# A minibinder against the loops of a Streptomyces SRPBCC family protein

A surface built largely from loops poses a mixed chemical problem. At this site on an SRPBCC family protein from Streptomyces, glycine, alanine and proline lie among aromatic and acidic residues, beside the start of a helix. A binder has to cover the nonpolar patches without leaving nearby polar groups short of partners.

Target sequence: MKPVTDIDRSAPVIVRADIEIDAPLEEVWELHSQVSAWPDWFPDIRIAEIDGPFAPGAHITWGAHGYEELFPARIGLIEHQHRTAWDGSNAGIYGIHAFSFTRRGNKIHVETAESWDTNPGPHAVSTLQTFLQNWLSNLKDTAEGICSRKVCRRQPRT

Starting minibinder of 65 residues: DLEKMRKAFKGVPPEEYQFYKKFLLELAKKKGVSEEELDEIVEKAAKKGPKNSLALYISAYKAIE

Each design was compared with the parent sequence from which it was made, the best available at that point. All structures, and every gain, loss or lack of change, were computed rather than measured.

## The target's helix start and the opposing binder helices

Following the introduction of phenylalanine in place of Glu16 and leucine in place of Ala55, predicted binding was greatly reduced. Glu16, in binder helix 2, had rested against target Gly121, Pro122 and His123 and hydrogen-bonded to the His123 backbone, while Ala55, in helix 4, had touched target Tyr67. The variant could not be placed reliably, and neither mutation could be blamed alone.

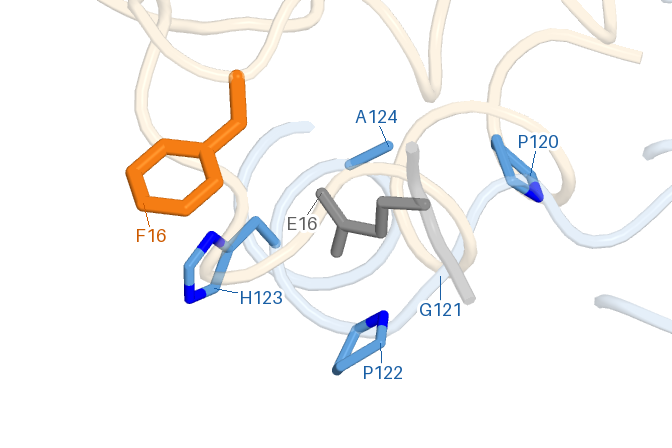
Phenylalanine (orange) in place of Glu16 (gray), overlaid on the parent pose beside target Pro120 to Ala124 (blue). Dashes in these pictures mark polar contacts in a single prediction; some don't hold up in repeat predictions, and the text doesn't count them.

The binder bearing only asparagine in place of Glu16 was predicted to fall far below the parent sequence. No dependable binding geometry emerged. Asparagine is polar but shorter and uncharged, so it probably could not reproduce the bond to the target backbone.

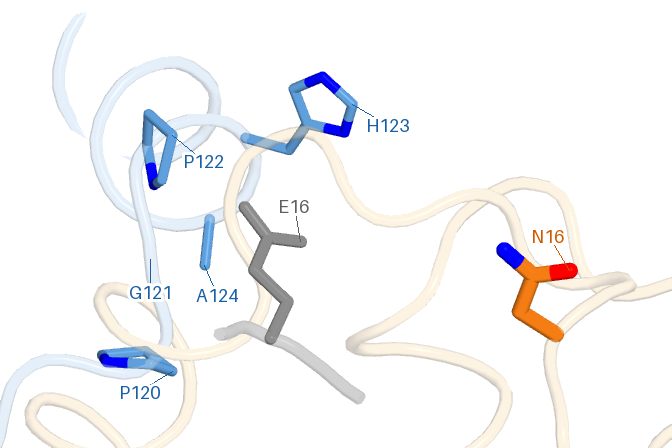
Asparagine in place of Glu16, overlaid on the parent pose beside target Pro120 to Ala124.

The effect of isoleucine in place of Glu16 was a reduction in computed target engagement, with the binder's position uncertain. This branched hydrocarbon offers packing but no side-chain hydrogen bond. Why it cost less than asparagine was unclear.

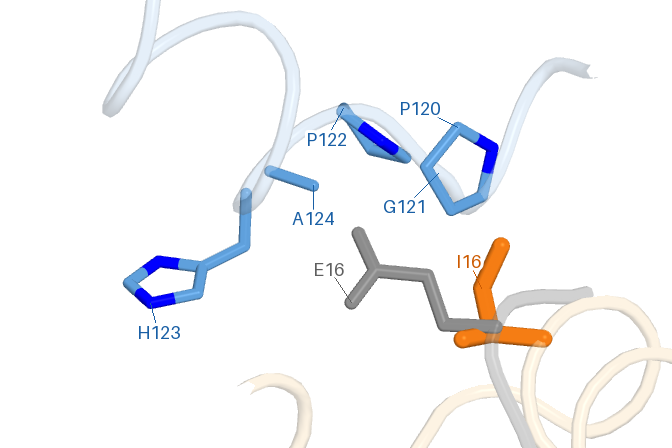
Isoleucine in place of Glu16, with target Pro120 to Ala124.

With threonine in place of Tyr57, the binder was expected to bind much less strongly. From helix 4, the tyrosine had lain against target Ala91 and hydrogen-bonded to its backbone. Threonine's hydroxyl presumably could not reach as far, and no convincing complex formed.

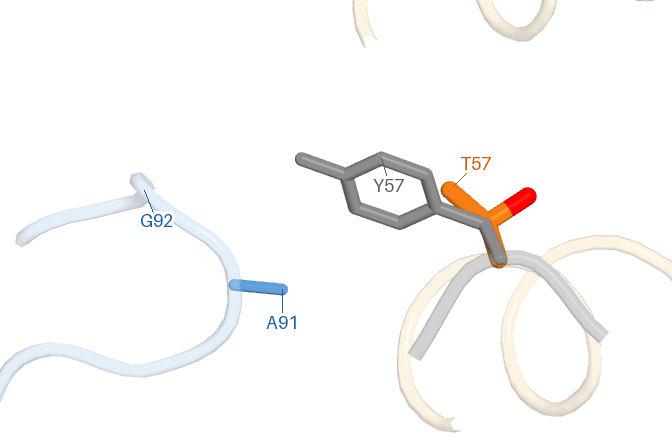
Threonine in place of Tyr57, with target Ala91 and Gly92.

Following the introduction of asparagine in place of Pro13 and valine in place of Ala55, predicted binding was reduced. The loop proline had met target His123, and the alanine target Tyr67. Lost loop rigidity or a branched residue within a helix might have been responsible, but the model was too uncertain to tell.

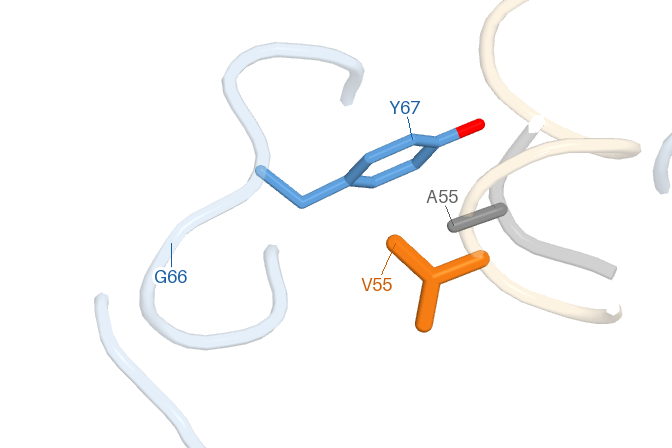
Valine in place of Ala55, with target Gly66 and Tyr67.

## Helix 4 and the target loops

The binder bearing phenylalanine in place of both Leu54 and Tyr61 performed like the parent sequence in the predictions. Position 54 kept target Ala124 and added Ile93 and Pro120, while position 61 kept target Ala91 and added Gly92. Broader contact from helix 4 brought no net benefit, and the starting sequence remained the parent.

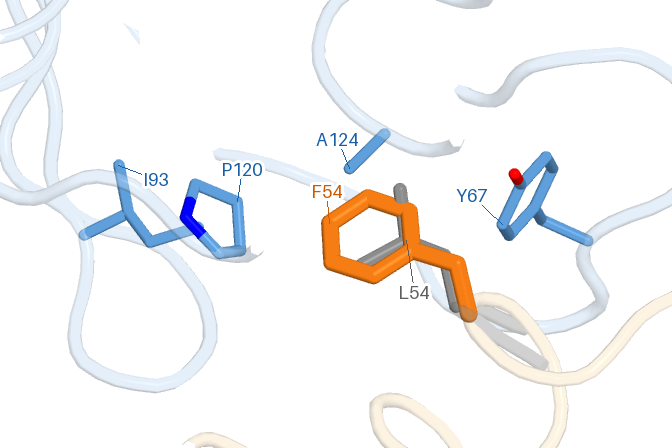
Phenylalanine in place of Leu54, with target Tyr67, Ile93, Pro120 and Ala124.

The effect of aspartate in place of Lys51 and phenylalanine in place of Ala55 was a large improvement in computed engagement, and this design became the parent sequence. Phe55 reached target Ala64 as well as Tyr67. In the preceding binder loop, Asp51 only grazed target His65 and Gly66, whereas lysine had packed against Gly66. Elsewhere, Glu16 gained a hydrogen bond to the target Ala124 backbone but left Pro122, Phe19 met target Asn119, and Leu54 met target Trp116. The new ring plausibly filled space that alanine had left empty, although the two mutations were not separated.

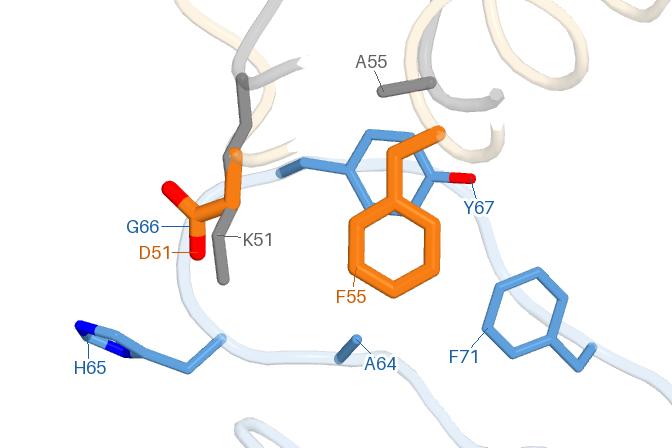
Phenylalanine in place of Ala55 and aspartate in place of Lys51, with target Ala64 to Tyr67 and Phe71.

With arginine in place of Glu15 and lysine in place of Tyr61, the binder was expected to bind about as strongly, and neither mutation was kept. In helix 2, position 15 traded packing against target Pro122 for a glancing touch on Pro120. Lys61 retained target Ala91, formed a salt bridge to Glu69 and hydrogen-bonded to Asn90. Binder Phe23 and Pro50 also gained contacts, but Phe19, Lys48 and Ile58 lost some packing, which may have cancelled the gains.

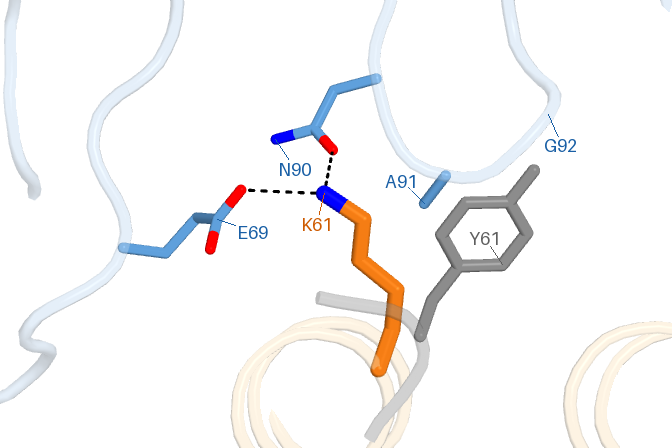
Lysine in place of Tyr61, with target Glu69, Asn90, Ala91 and Gly92.

## Charged positions across the interface

Following the introduction of phenylalanine in place of Glu16, this time alone, predicted binding was greatly reduced. Glutamate had hydrogen-bonded to the backbone of target His123 and Ala124, whereas the ring found no lasting contact. Binder Glu15 picked up target His123, but Phe19 and Lys48 lost packing, suggesting that Glu16 helped to seat the wider interface.

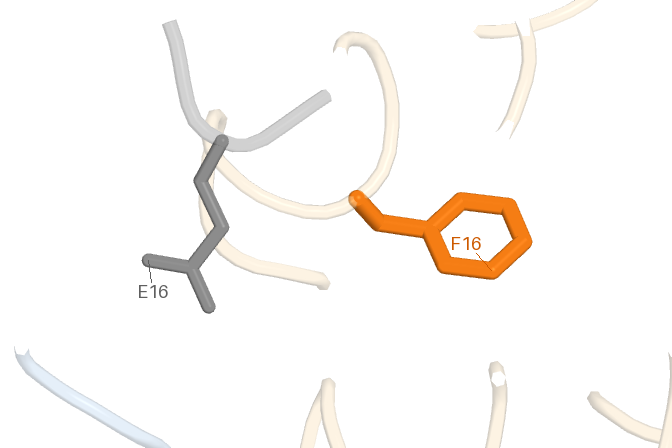
Phenylalanine in place of Glu16, with the parent overlaid on the new pose and no target residue near enough to draw.

The binder bearing proline in place of Lys48 and glutamate in place of Leu54 was predicted to underperform the parent sequence badly, and had no reliable placement. Lys48, in helix 3, had formed a salt bridge with target Glu68, and Leu54 had leaned on target Trp116 and Ala124. Proline removes the charge and can distort a helix, while glutamate brings charge to a nonpolar patch. Either could have done the damage.

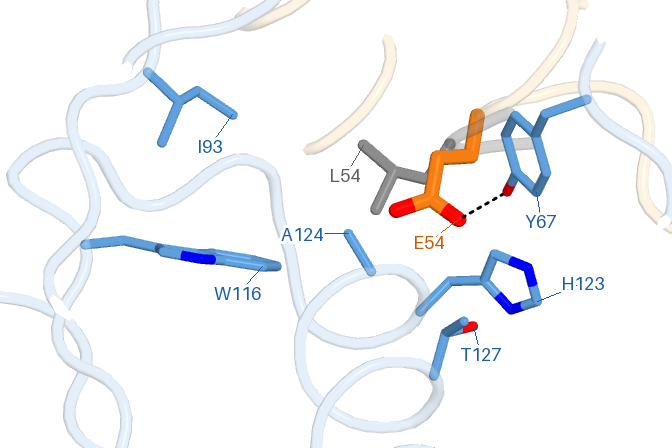
Glutamate in place of Leu54, with target residues including Ile93, Trp116 and Ala124.

The effect of lysine in place of Glu16 and valine in place of Ile58 was a large fall in computed engagement, leaving the complex unresolved. Lysine reversed the charge facing the target's helix start, where backbone amides generally favor an anion. Valine shortened a helix 4 side chain that had spanned target Tyr67, Phe71 and Ala91. Both may have contributed.

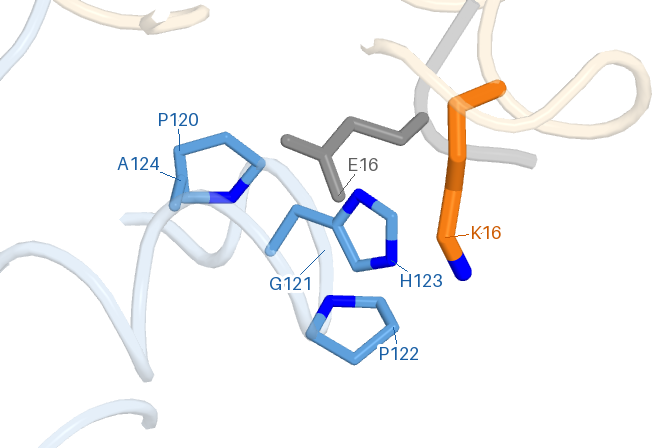
Lysine in place of Glu16, overlaid on the parent pose beside target Pro120 to Ala124.

## The binder loops and the interface rim

With methionine in place of Asp1 and isoleucine in place of Val33, the binder was expected to bind more strongly, and both mutations entered the parent sequence. Neither loop position held the target before or after, and binder Glu15 lost its contact with target Pro122. The contacts did not explain the gain.

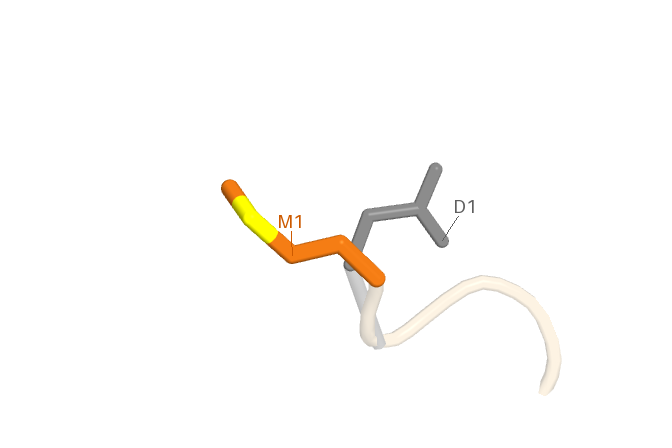
Methionine in place of Asp1, with no target residue near enough to draw.

Following the introduction of serine in place of Asn52 and phenylalanine in place of Tyr57, predicted binding dropped sharply. Loop position 52 still only brushed target Thr127, which binder Leu54 now contacted. Phe57 stayed against target Ala91 but lacked the hydrogen bond to its backbone. The missing hydroxyl was the likelier cause, consistent with the earlier threonine result, although serine could not be excluded.

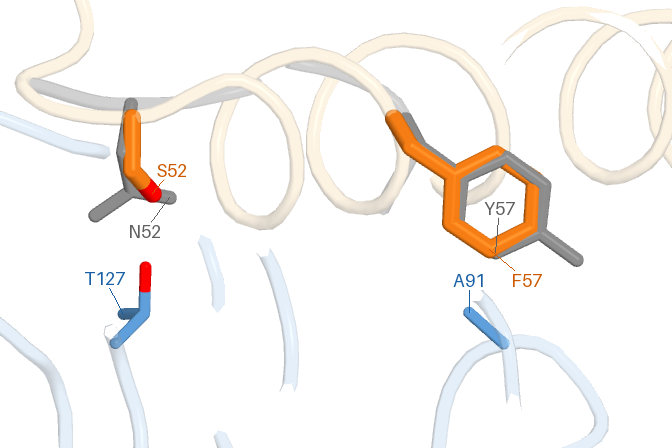
Phenylalanine in place of Tyr57 and serine in place of Asn52, with target Ala91 and Thr127.

The binder bearing glycine in place of Asp51 was predicted to fare far worse than the parent sequence, with no trustworthy bound arrangement. Aspartate had scarcely touched target His65 and Gly66, so lost contact seemed an insufficient explanation. Glycine may have loosened the loop leading into helix 4.

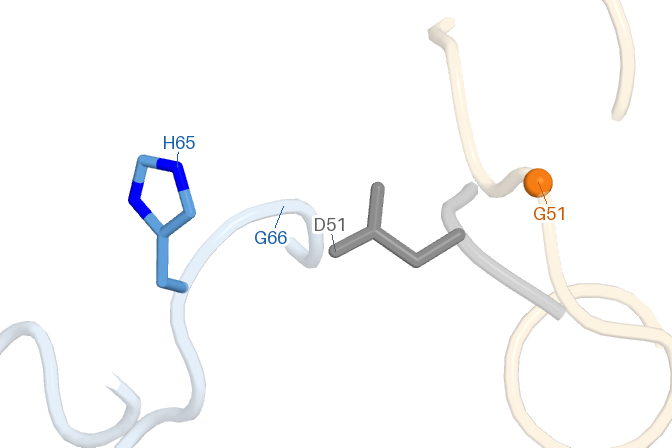
Glycine in place of Asp51, overlaid on the parent pose beside target His65 and Gly66.

The effect of arginine in place of Asp51 was a decline in computed engagement. Arginine exchanged the faint contacts with target His65 and Gly66 for a salt bridge to target Asp44, and binder Glu15 regained target Pro122. The new ion pair apparently did not compensate for whatever aspartate contributed to the loop.

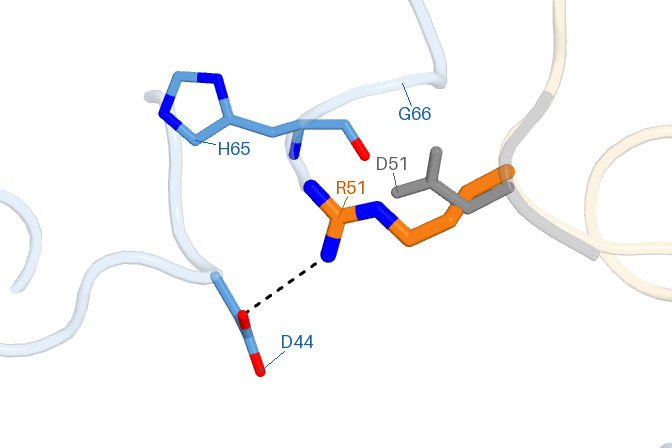
Arginine in place of Asp51, with target Asp44, His65 and Gly66.

## The target's proline-rich turn and aromatic patch

With glutamine in place of Glu16 and histidine in place of Lys48, the binder was expected to bind much less strongly, and its orientation was undetermined. Lys48 had only skimmed target Glu68 in this parent, whereas Glu16 had held its hydrogen bonds to the target backbone. Because glutamine preserves glutamate's length, the result suggested a need for the charge, though histidine may have shared responsibility.

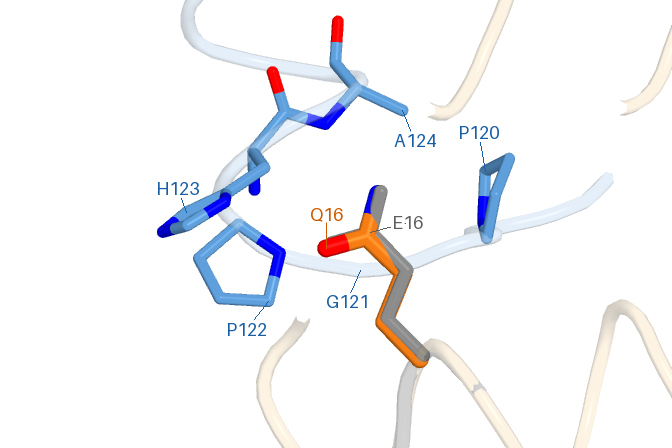
Glutamine in place of Glu16, overlaid on the parent pose beside target Pro120 to Ala124.

Following the introduction of valine in place of both Pro13 and Ile58, predicted binding was greatly reduced, and no credible complex remained. Pro13 had fitted against target Pro122 and His123, and Ile58 against target Tyr67, Phe71 and Ala91. Both positions stayed nonpolar, implying that shape or reach mattered at one or both.

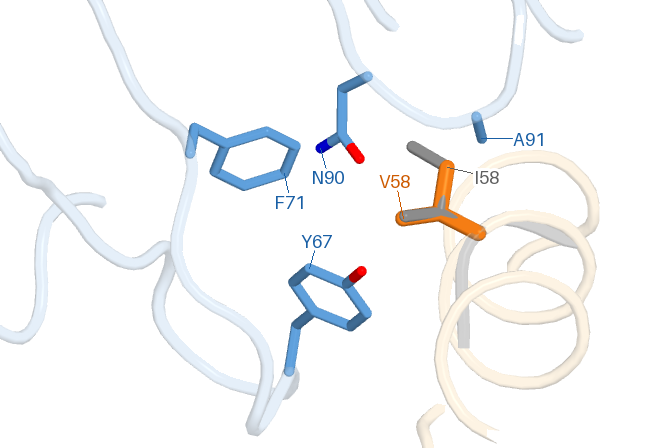
Valine in place of Ile58, overlaid on the parent pose beside target Tyr67, Phe71, Asn90 and Ala91.

The binder bearing glutamine in place of Tyr20 and leucine in place of Phe55 was predicted to trail the parent sequence by a wide margin. Tyr20, in helix 2, had covered target Pro120, and Phe55 had met target Ala64, Tyr67 and Phe71. Flat rings suit proline and aromatic partners, so either loss could have mattered, but the variant's contacts could not be assigned.

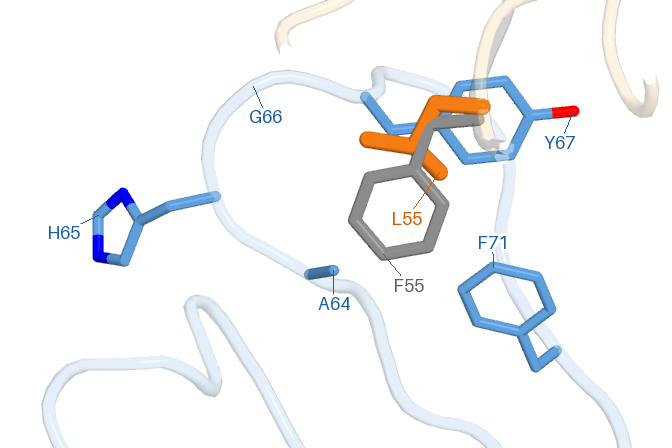
Leucine in place of Phe55, with target Ala64 to Tyr67 and Phe71.

The effect of methionine in place of Ile58 was an improvement in computed engagement, and the mutation was kept. Methionine met the same target residues, Tyr67, Phe71 and Ala91. Binder Asp51 now packed against target Gly66, with a hydrogen bond between their backbones, and Glu15 recovered target Pro122. The longer, more flexible side chain may have let helix 4 and its loop settle more closely.

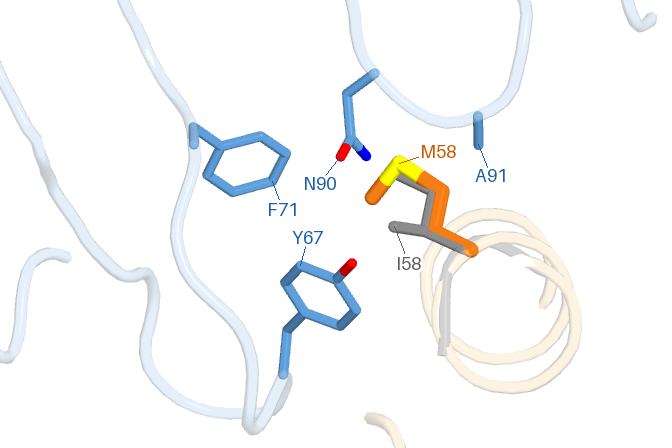
Methionine in place of Ile58, with target Tyr67, Phe71, Asn90 and Ala91.

## The interface as a whole

This last design was the best overall, carrying Met1, Ile33, Asp51, Phe55 and Met58. It was predicted to bind far better than the starting sequence, through a confidently modelled interface.

Final sequence: MLEKMRKAFKGVPPEEYQFYKKFLLELAKKKGISEEELDEIVEKAAKKGPDNSLFLYMSAYKAIE

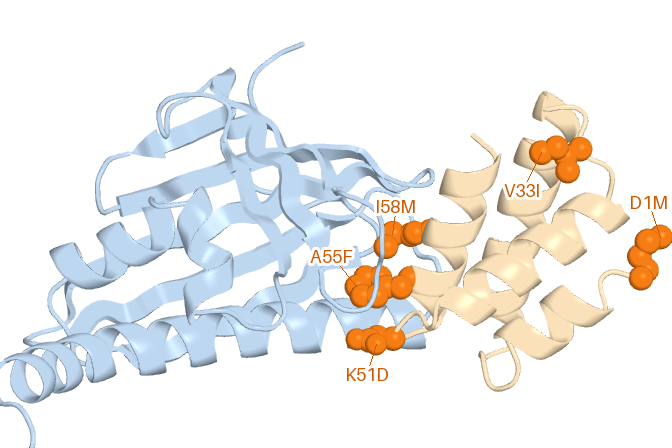
The final complex, with the target pale blue, the binder pale orange and side chains differing from the start as orange spheres.

The predictions favored a binder that combined hydrogen bonds to the target backbone with fitted nonpolar packing. Glutamate at binder position 16 served target His123 and Ala124, and every design replacing it fared worse. Tyrosine at 57 appeared to need both its reach and its hydroxyl to engage target Ala91. Around target Tyr67, the preferred pair was an aromatic ring at 55 and a long, flexible hydrophobic residue at 58, with aspartate at 51 in the adjoining loop.

On less direct evidence, the models also favored keeping binder Pro13, Phe19 and Tyr20 around the target's proline-rich turn, a nonpolar residue at 54, and Lys48 opposite target Glu68. Positions 15 and 61 appeared more tolerant. The predictions argued against glycine or arginine at 51 and, from paired mutations only, against charge at 54 or a shorter side chain at 58. New salt bridges did not in themselves signal stronger predicted binding.